How does a small protein grip a surface that is part oily and part polar? The site here, on a 6-phosphogluconate dehydrogenase NADP-binding domain-containing protein from Bordetella, spans two helical stretches and a loop. Alanines, prolines and a cysteine lie among arginines, glutamines and a histidine, so a binder has to cover nonpolar surface without leaving polar groups stranded away from water.

The target sequence: MDTISIIGLNDTGAHAARQLLACQPDCDITVYDRDPLRGEAFRGQATLAGSPAEALRESRLIVLALSDPHEIDRVLRRYSDGDVTVTLRGKQVLDLCPHAGDWGRQLAHAIRAAGADYRPSTARELPGLIAGAVSARSP

The starting design, an 86-residue minibinder: GKEEIEKLIQEALALFKRNGVELSEPKRNLVRNIAALYAEEGIEPEVILAGFRRVAKDPAMFDMAAAYIWQEADKYEKAQKKKKGA

Predicted starting complex, target first:
Amino acid sequence: MDTISIIGLNDTGAHAARQLLACQPDCDITVYDRDPLRGEAFRGQATLAGSPAEALRESRLIVLALSDPHEIDRVLRRYSDGDVTVTLRGKQVLDLCPHAGDWGRQLAHAIRAAGADYRPSTARELPGLIAGAVSARSP
Amino acid sequence: GKEEIEKLIQEALALFKRNGVELSEPKRNLVRNIAALYAEEGIEPEVILAGFRRVAKDPAMFDMAAAYIWQEADKYEKAQKKKKGA
């Protein structure tokens, strides 16, 4: 039915994946991390994406859990704090590792300019945000 | 241990029964999975049950169970800090 992609499986992203698997068993979950060993913990429960592009293609709802700005830019094919060059049209990006200051504001603007709704969030807020998104689609 | 988690799961399921809420088998499995997840993370059983109690009293909000558990956890943590600060 609905699909959710989690990009980044640090402690925050892995926690998010475990919560969504427990709370939303009818959603198809795709996970991606640069370190493929982190994805192995979810084999048999989630789809293990081989690239960030695959994870982005699988889902309208993107959970971003990357603390390293260079990795965020690589995932979004964003150079020198510039434009996001992948299309994010129609997507919602929930950023669980939001960055403060000008860099964070510029990232949010770039993601929105690429067509996505962008929301800084926490792992604790995630179950409510996902449940709300599902409910809004099915009045 | 595992016995404590099973007792928690049975108590959570009983909350729904007491409120006249019949859970499908998939929803009963959700209750089991959510309770086990948060108990293993160290959330107090009374907090987990408080969240399920809110859903049992308002079953249309079943999908909010985990969110309610976190709201109850936030309340519990604030109450503990207030006792320390007082």

The binder meets the site with its second and fourth helices. Each variant mutates the parent, meaning the best design so far, and residues belong to the binder unless marked as the target's. All structures and effects on binding are computed rather than measured, reflecting how a prediction rates the interface.

Problem: What does L37D, in the second helix, do?

Solution: It is predicted to destabilize the complex. L37 rests against target R18 and Q19, whereas the aspartate variant has no reliably modelled pose. A carboxylate might seem a natural partner for arginine, but the leucine probably uses the hydrocarbon stems of these side chains, which a short, charged group covers poorly.

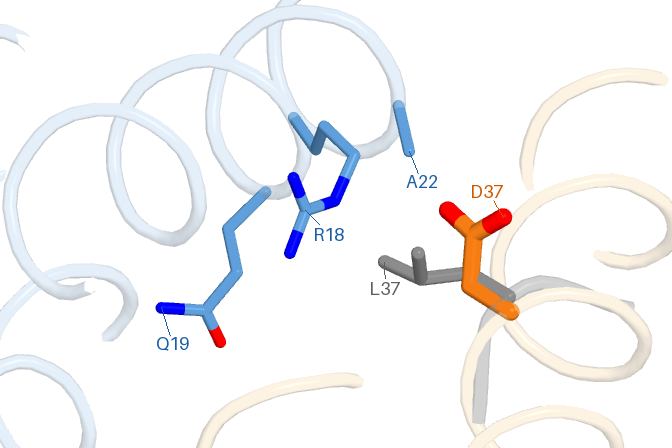
L37D laid onto the parent's pose, with the old side chain in gray, the new one in orange, and target R18, Q19 and A22 in blue. Dashes in these pictures mark polar contacts in a single prediction; the text follows the consensus of the predictions, so the two can differ.

Problem: How does E77D, in the fourth helix, fare?

Solution: This variant is a poorer predicted binder. E77 forms a salt bridge with target R124, and with aspartate the binder's placement becomes uncertain. The charge is the same but the side chain is one carbon shorter, which suggests that reach matters.

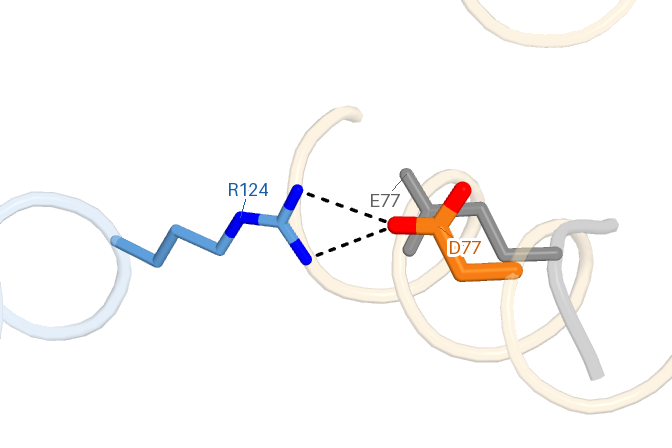
E77D beside target R124.

Problem: What about L37V?

Solution: It is computed to be unfavorable. Leucine's packing against target R18 and Q19 gives way to an ill-defined complex. Valine is nonpolar too, but it is short and, like aspartate, less at home in a helix, so length or helix preference may be the issue.

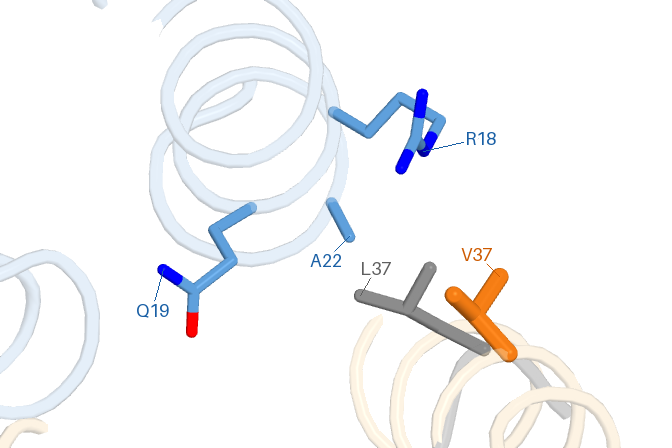
L37V laid onto the parent's pose, near target R18, Q19 and A22.

Problem: What follows from A66V, in the fourth helix?

Solution: The mutation is predicted to impair binding. A66 sits against the ring of target P127, and the valine variant cannot be placed with confidence. There may be too little room for a branched side chain.

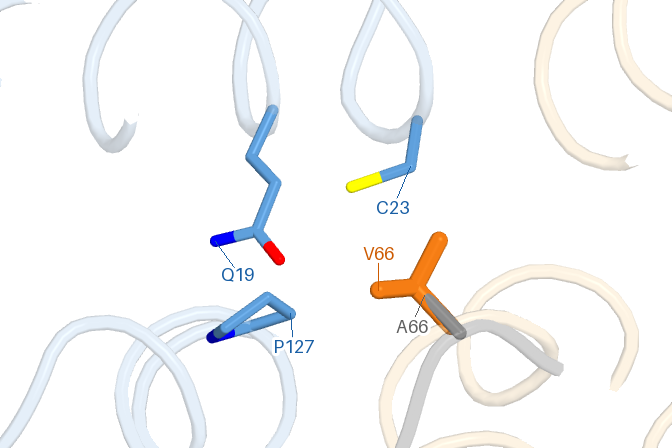
A66V with target Q19, C23 and P127.

Problem: How does D63P, early in the fourth helix, compare?

Solution: It is predicted to stabilize the complex, and this variant becomes the parent. Aspartate and proline both only graze target A131, so contacts do not explain the gain. Proline restricts the backbone and often suits a helix's first turn, so it may steady the binder's own shape.

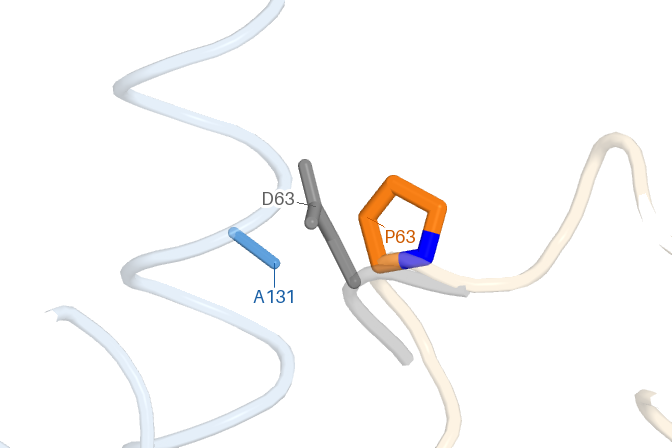
D63P near target A131.

Problem: What is the effect of A39V, in the second helix?

Solution: It is computed to be strongly unfavorable. A39 has no consistent contact with the target, yet valine leaves the bound arrangement in doubt. The cause may be indirect, perhaps crowding within the binder's fold.

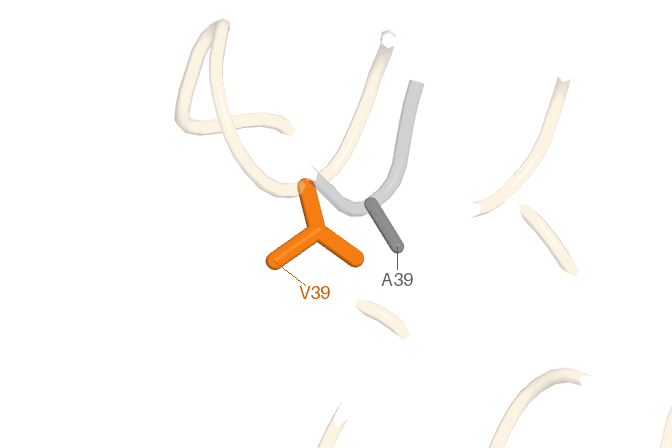
A39V, with no target residue close enough to draw.

Problem: What happens with W70S, in the fourth helix?

Solution: The variant is a far poorer predicted binder. W70 hydrogen-bonds to target Q19 and lies against target R124, while serine yields no trustworthy pose. A hydroxyl can form hydrogen bonds, but serine presumably lacks the reach and broad face of the indole ring.

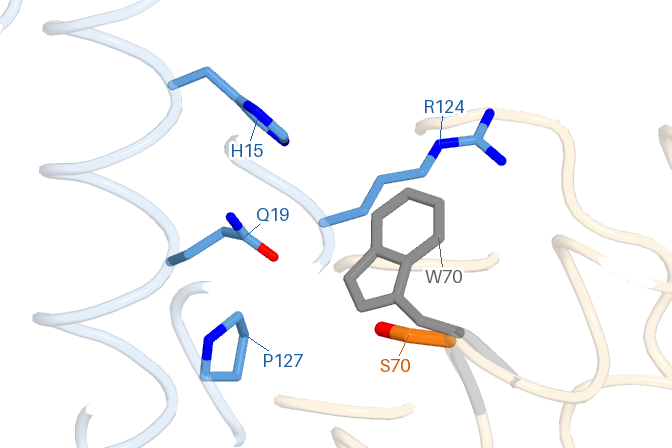
W70S laid onto the parent's pose, with target H15, Q19, R124 and P127.

Problem: And W70A?

Solution: It is predicted to impair binding severely, and the binder's position is unresolved. A methyl group cannot replace tryptophan's hydrogen bond to target Q19 and offers little surface to target R124. Alanine's liking for helices apparently does not compensate.

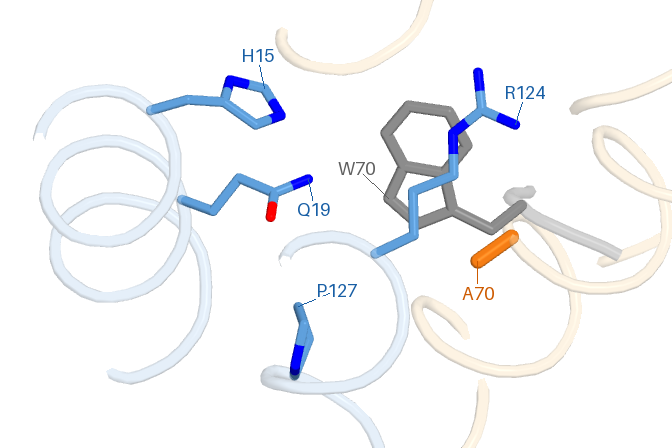
W70A with target H15, Q19, R124 and P127.

Problem: What does L30Q, in the second helix, do?

Solution: It is predicted to improve binding greatly and is carried forward alongside D63P. L30 leans on target P25. Glutamine keeps that contact and adds a hydrogen bond to the backbone of target C23. Backbone groups near a helix end often lack partners within the helix, which may be why an amide suits this spot.

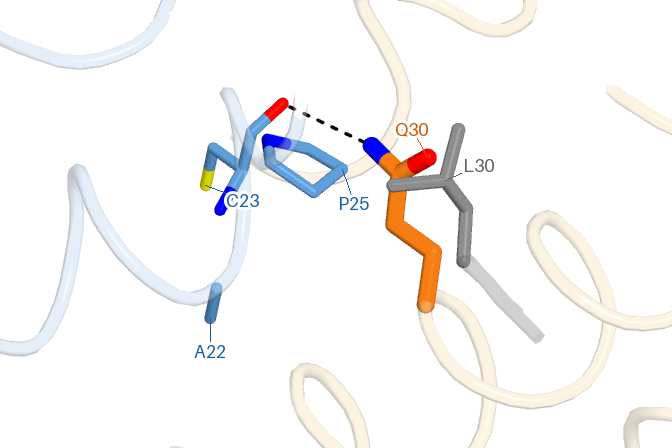
L30Q with target A22, C23 and P25.

Problem: How does P26K, earlier in the same helix, fare?

Solution: Predicted binding is essentially unchanged, so the parent stays. Binder P26 makes no lasting contact with the target, while lysine forms a salt bridge with target D26. Exposed charges are already well solvated, so pairing them may bring little net gain.

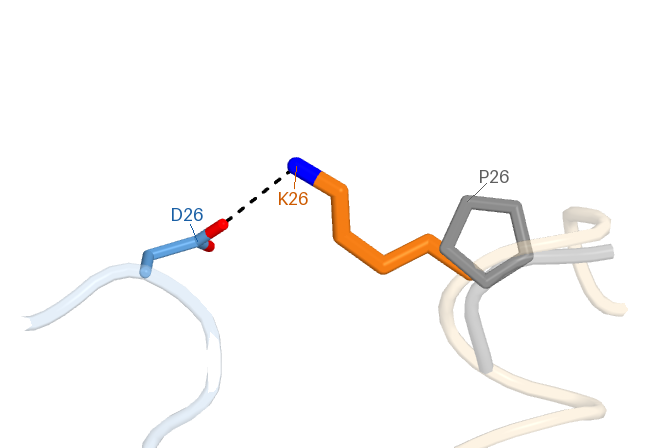
The binder's P26K beside target D26.

Problem: What comes of E41L, in the second helix?

Solution: It is predicted to destabilize the complex substantially. E41 hydrogen-bonds to target H15. Leucine still touches the histidine but cannot make that bond, suggesting that the imidazole ring needs a polar partner more than a nonpolar cover.

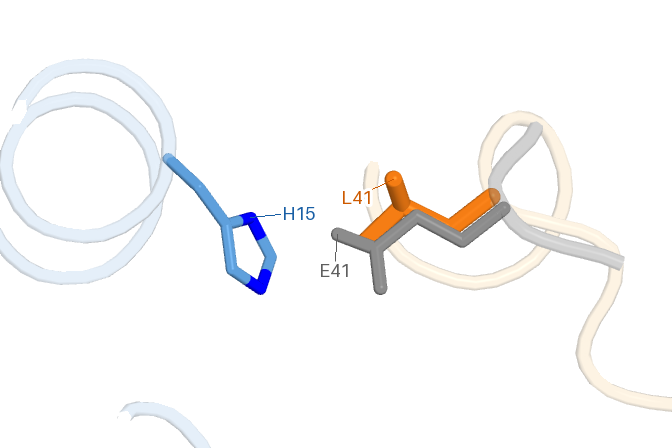
E41L beside target H15.

Problem: How does W70Y compare with the parent?

Solution: It is a poorer predicted binder. Like tryptophan, tyrosine hydrogen-bonds to target Q19 and lies against target R124, and it also touches target P127. Binder Y38, however, loses its packing against target Q19. The different ring may preserve local contacts while disturbing a neighbor's fit.

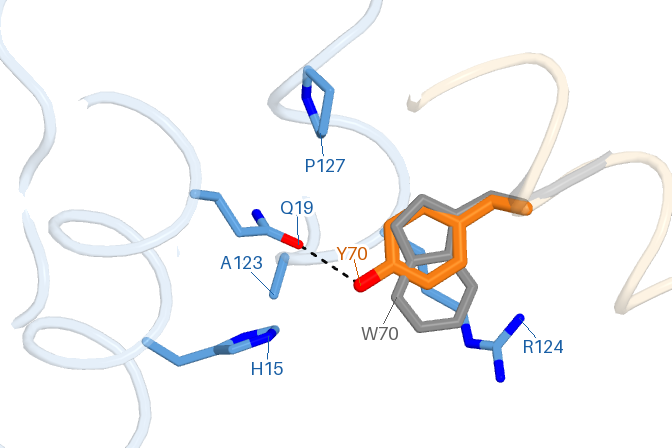
W70Y with target H15, Q19, A123, R124 and P127.

Problem: What about W70N?

Solution: The mutation is computed to be highly unfavorable. Where tryptophan engages target Q19 and R124, asparagine gives no dependable complex. Its amide has an NH donor, as indole does, but a donor without the large ring seems insufficient.

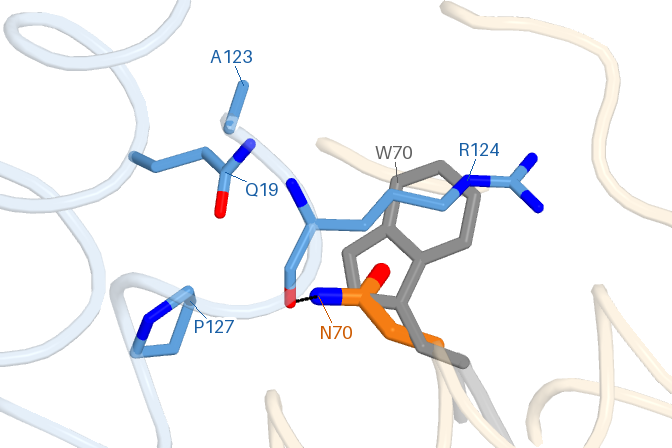
W70N with target Q19, A123, R124 and P127.

Problem: What is the effect of F62L, in the fourth helix?

Solution: It is computed to be favorable and joins L30Q/D63P in the parent. Neither phenylalanine nor leucine keeps in contact with the target, but nearby binder M64 shifts its packing from target G128 to target A131. The smaller side chain may let the helix settle differently, though the contacts do not establish a cause.

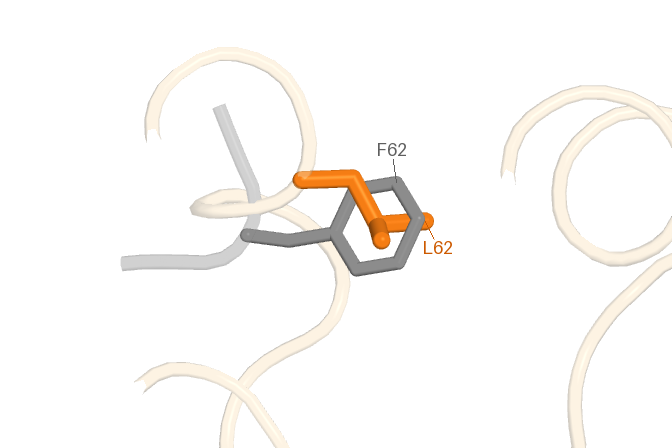
F62L, with no target residue near enough to be shown.

Problem: What happens with D74H, farther along that helix?

Solution: It is computed to be about neutral and is not kept. D74 forms a salt bridge with target R124, whereas histidine finds no steady partner on the target. Binder E77 pairs with the same arginine in the parent, which may make D74 dispensable.

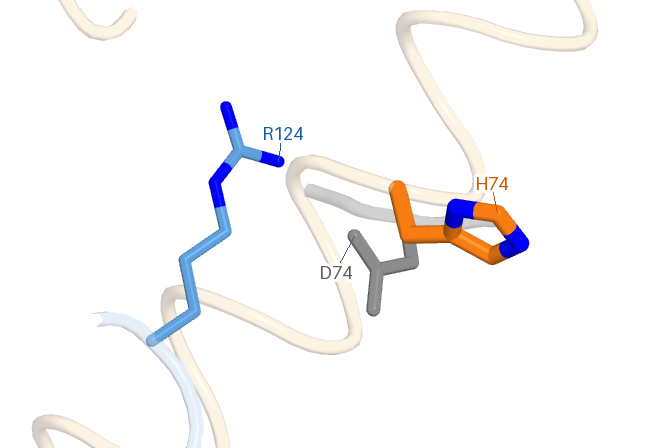
D74H near target R124.

Problem: How does I34L, in the second helix, fare?

Solution: The variant is a much poorer predicted binder. Both isomers nestle against target A22 and C23, but with leucine, binder N33 no longer touches target A22. Moving the side chain's branch point appears to be enough to upset a close fit.

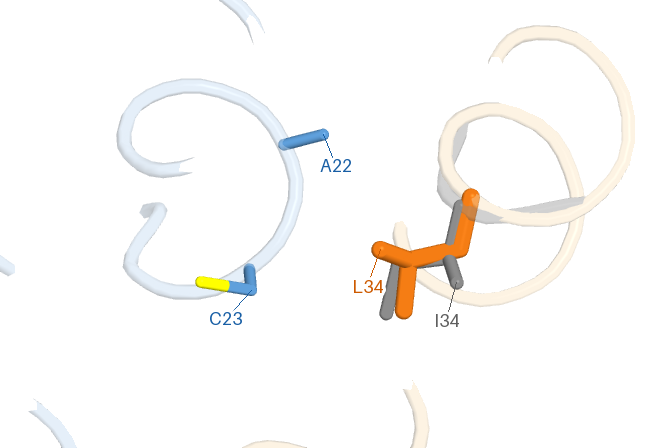
I34L with target A22 and C23.

Problem: What does W70D do?

Solution: It is predicted to destabilize the complex sharply. No convincing pose remains in place of tryptophan's contacts with target Q19 and R124. Any attraction between aspartate and the arginine seems unable to make up for the missing aromatic surface.

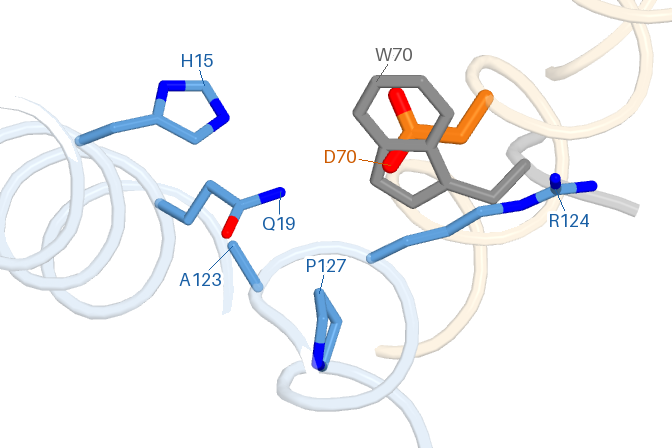
W70D with target H15, Q19, A123, R124 and P127.

Problem: What follows from I34W?

Solution: This mutation is predicted to impair binding greatly. Isoleucine fits against target A22 and C23, while the tryptophan variant has no well-defined placement. Together with I34L, this suggests that the position depends on a particular shape as well as on nonpolar character.

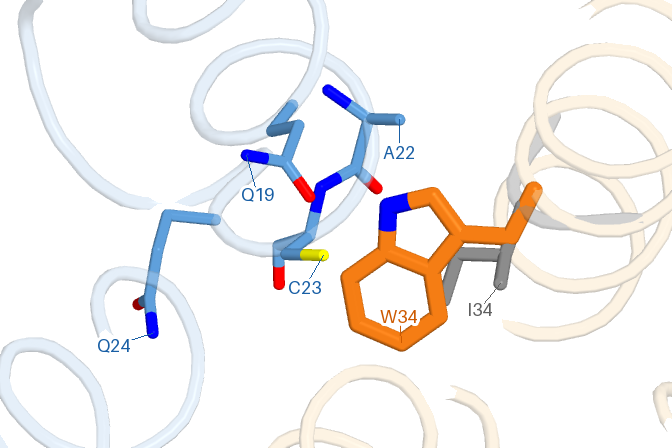
I34W laid onto the parent's pose, with target Q19, A22, C23 and Q24.

Problem: How does W70Y fare now that the parent carries F62L?

Solution: Predicted binding is about the same, and the parent keeps tryptophan. Tyrosine retains the hydrogen bond to target Q19 and the packing against target R124. Binder P63 gains contact with target Q24, and binder M64 with target G128, while E77 loses its salt bridge to target R124. These shifts may offset one another, and the contrast with the earlier W70Y suggests that a mutation's effect depends on the surrounding sequence.

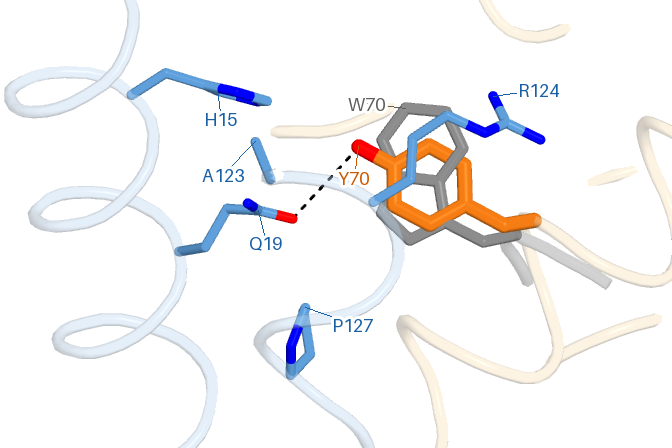
W70Y with target H15, Q19, A123, R124 and P127.

The best design overall is L30Q/F62L/D63P, a far better predicted binder than the start, with a confidently modelled interface.

Its sequence: GKEEIEKLIQEALALFKRNGVELSEPKRNQVRNIAALYAEEGIEPEVILAGFRRVAKDPAMLPMAAAYIWQEADKYEKAQKKKKGA

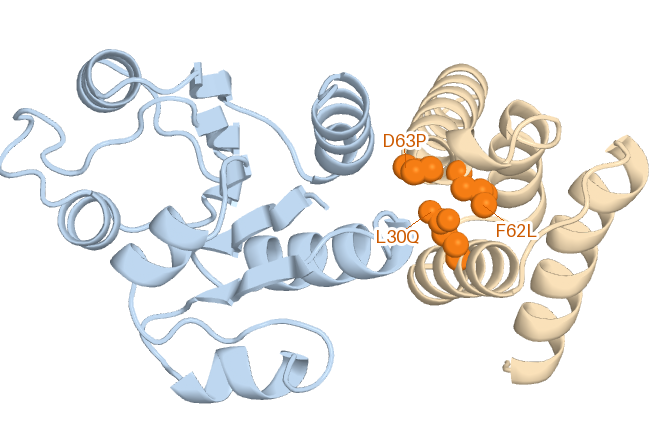
The whole final complex, with the target in pale blue, the binder in pale orange, and the side chains of L30Q/F62L/D63P as orange spheres.

Along the binder's second helix, the predictions favor closely fitted nonpolar side chains flanked by polar ones. Isoleucine at 34 fits target A22 and C23, and leucine at 37 covers target R18 and Q19. On either side, glutamine at 30 reaches the backbone of target C23, and glutamate at 41 hydrogen-bonds to target H15. Y38 also bonds to target Q19, though no variant tests it.

On the fourth helix, they favor a large aromatic ring that can hydrogen-bond at 70, facing target Q19 and R124. Tryptophan is the safer choice, since tyrosine matches it in only one background. They also prefer a small alanine at 66 against target P127, glutamate over aspartate at 77 for target R124, and leucine at 62 and proline at 63, which probably act through the binder's own shape.

The predictions argue against small side chains at 70, shorter ones at 37 or 77, extra bulk at 39 or 66, a different shape at 34, and a nonpolar replacement at 41. Adding a salt bridge at 26 or removing one at 74 makes little computed difference, so the features to protect are snug packing and well-placed hydrogen bonds.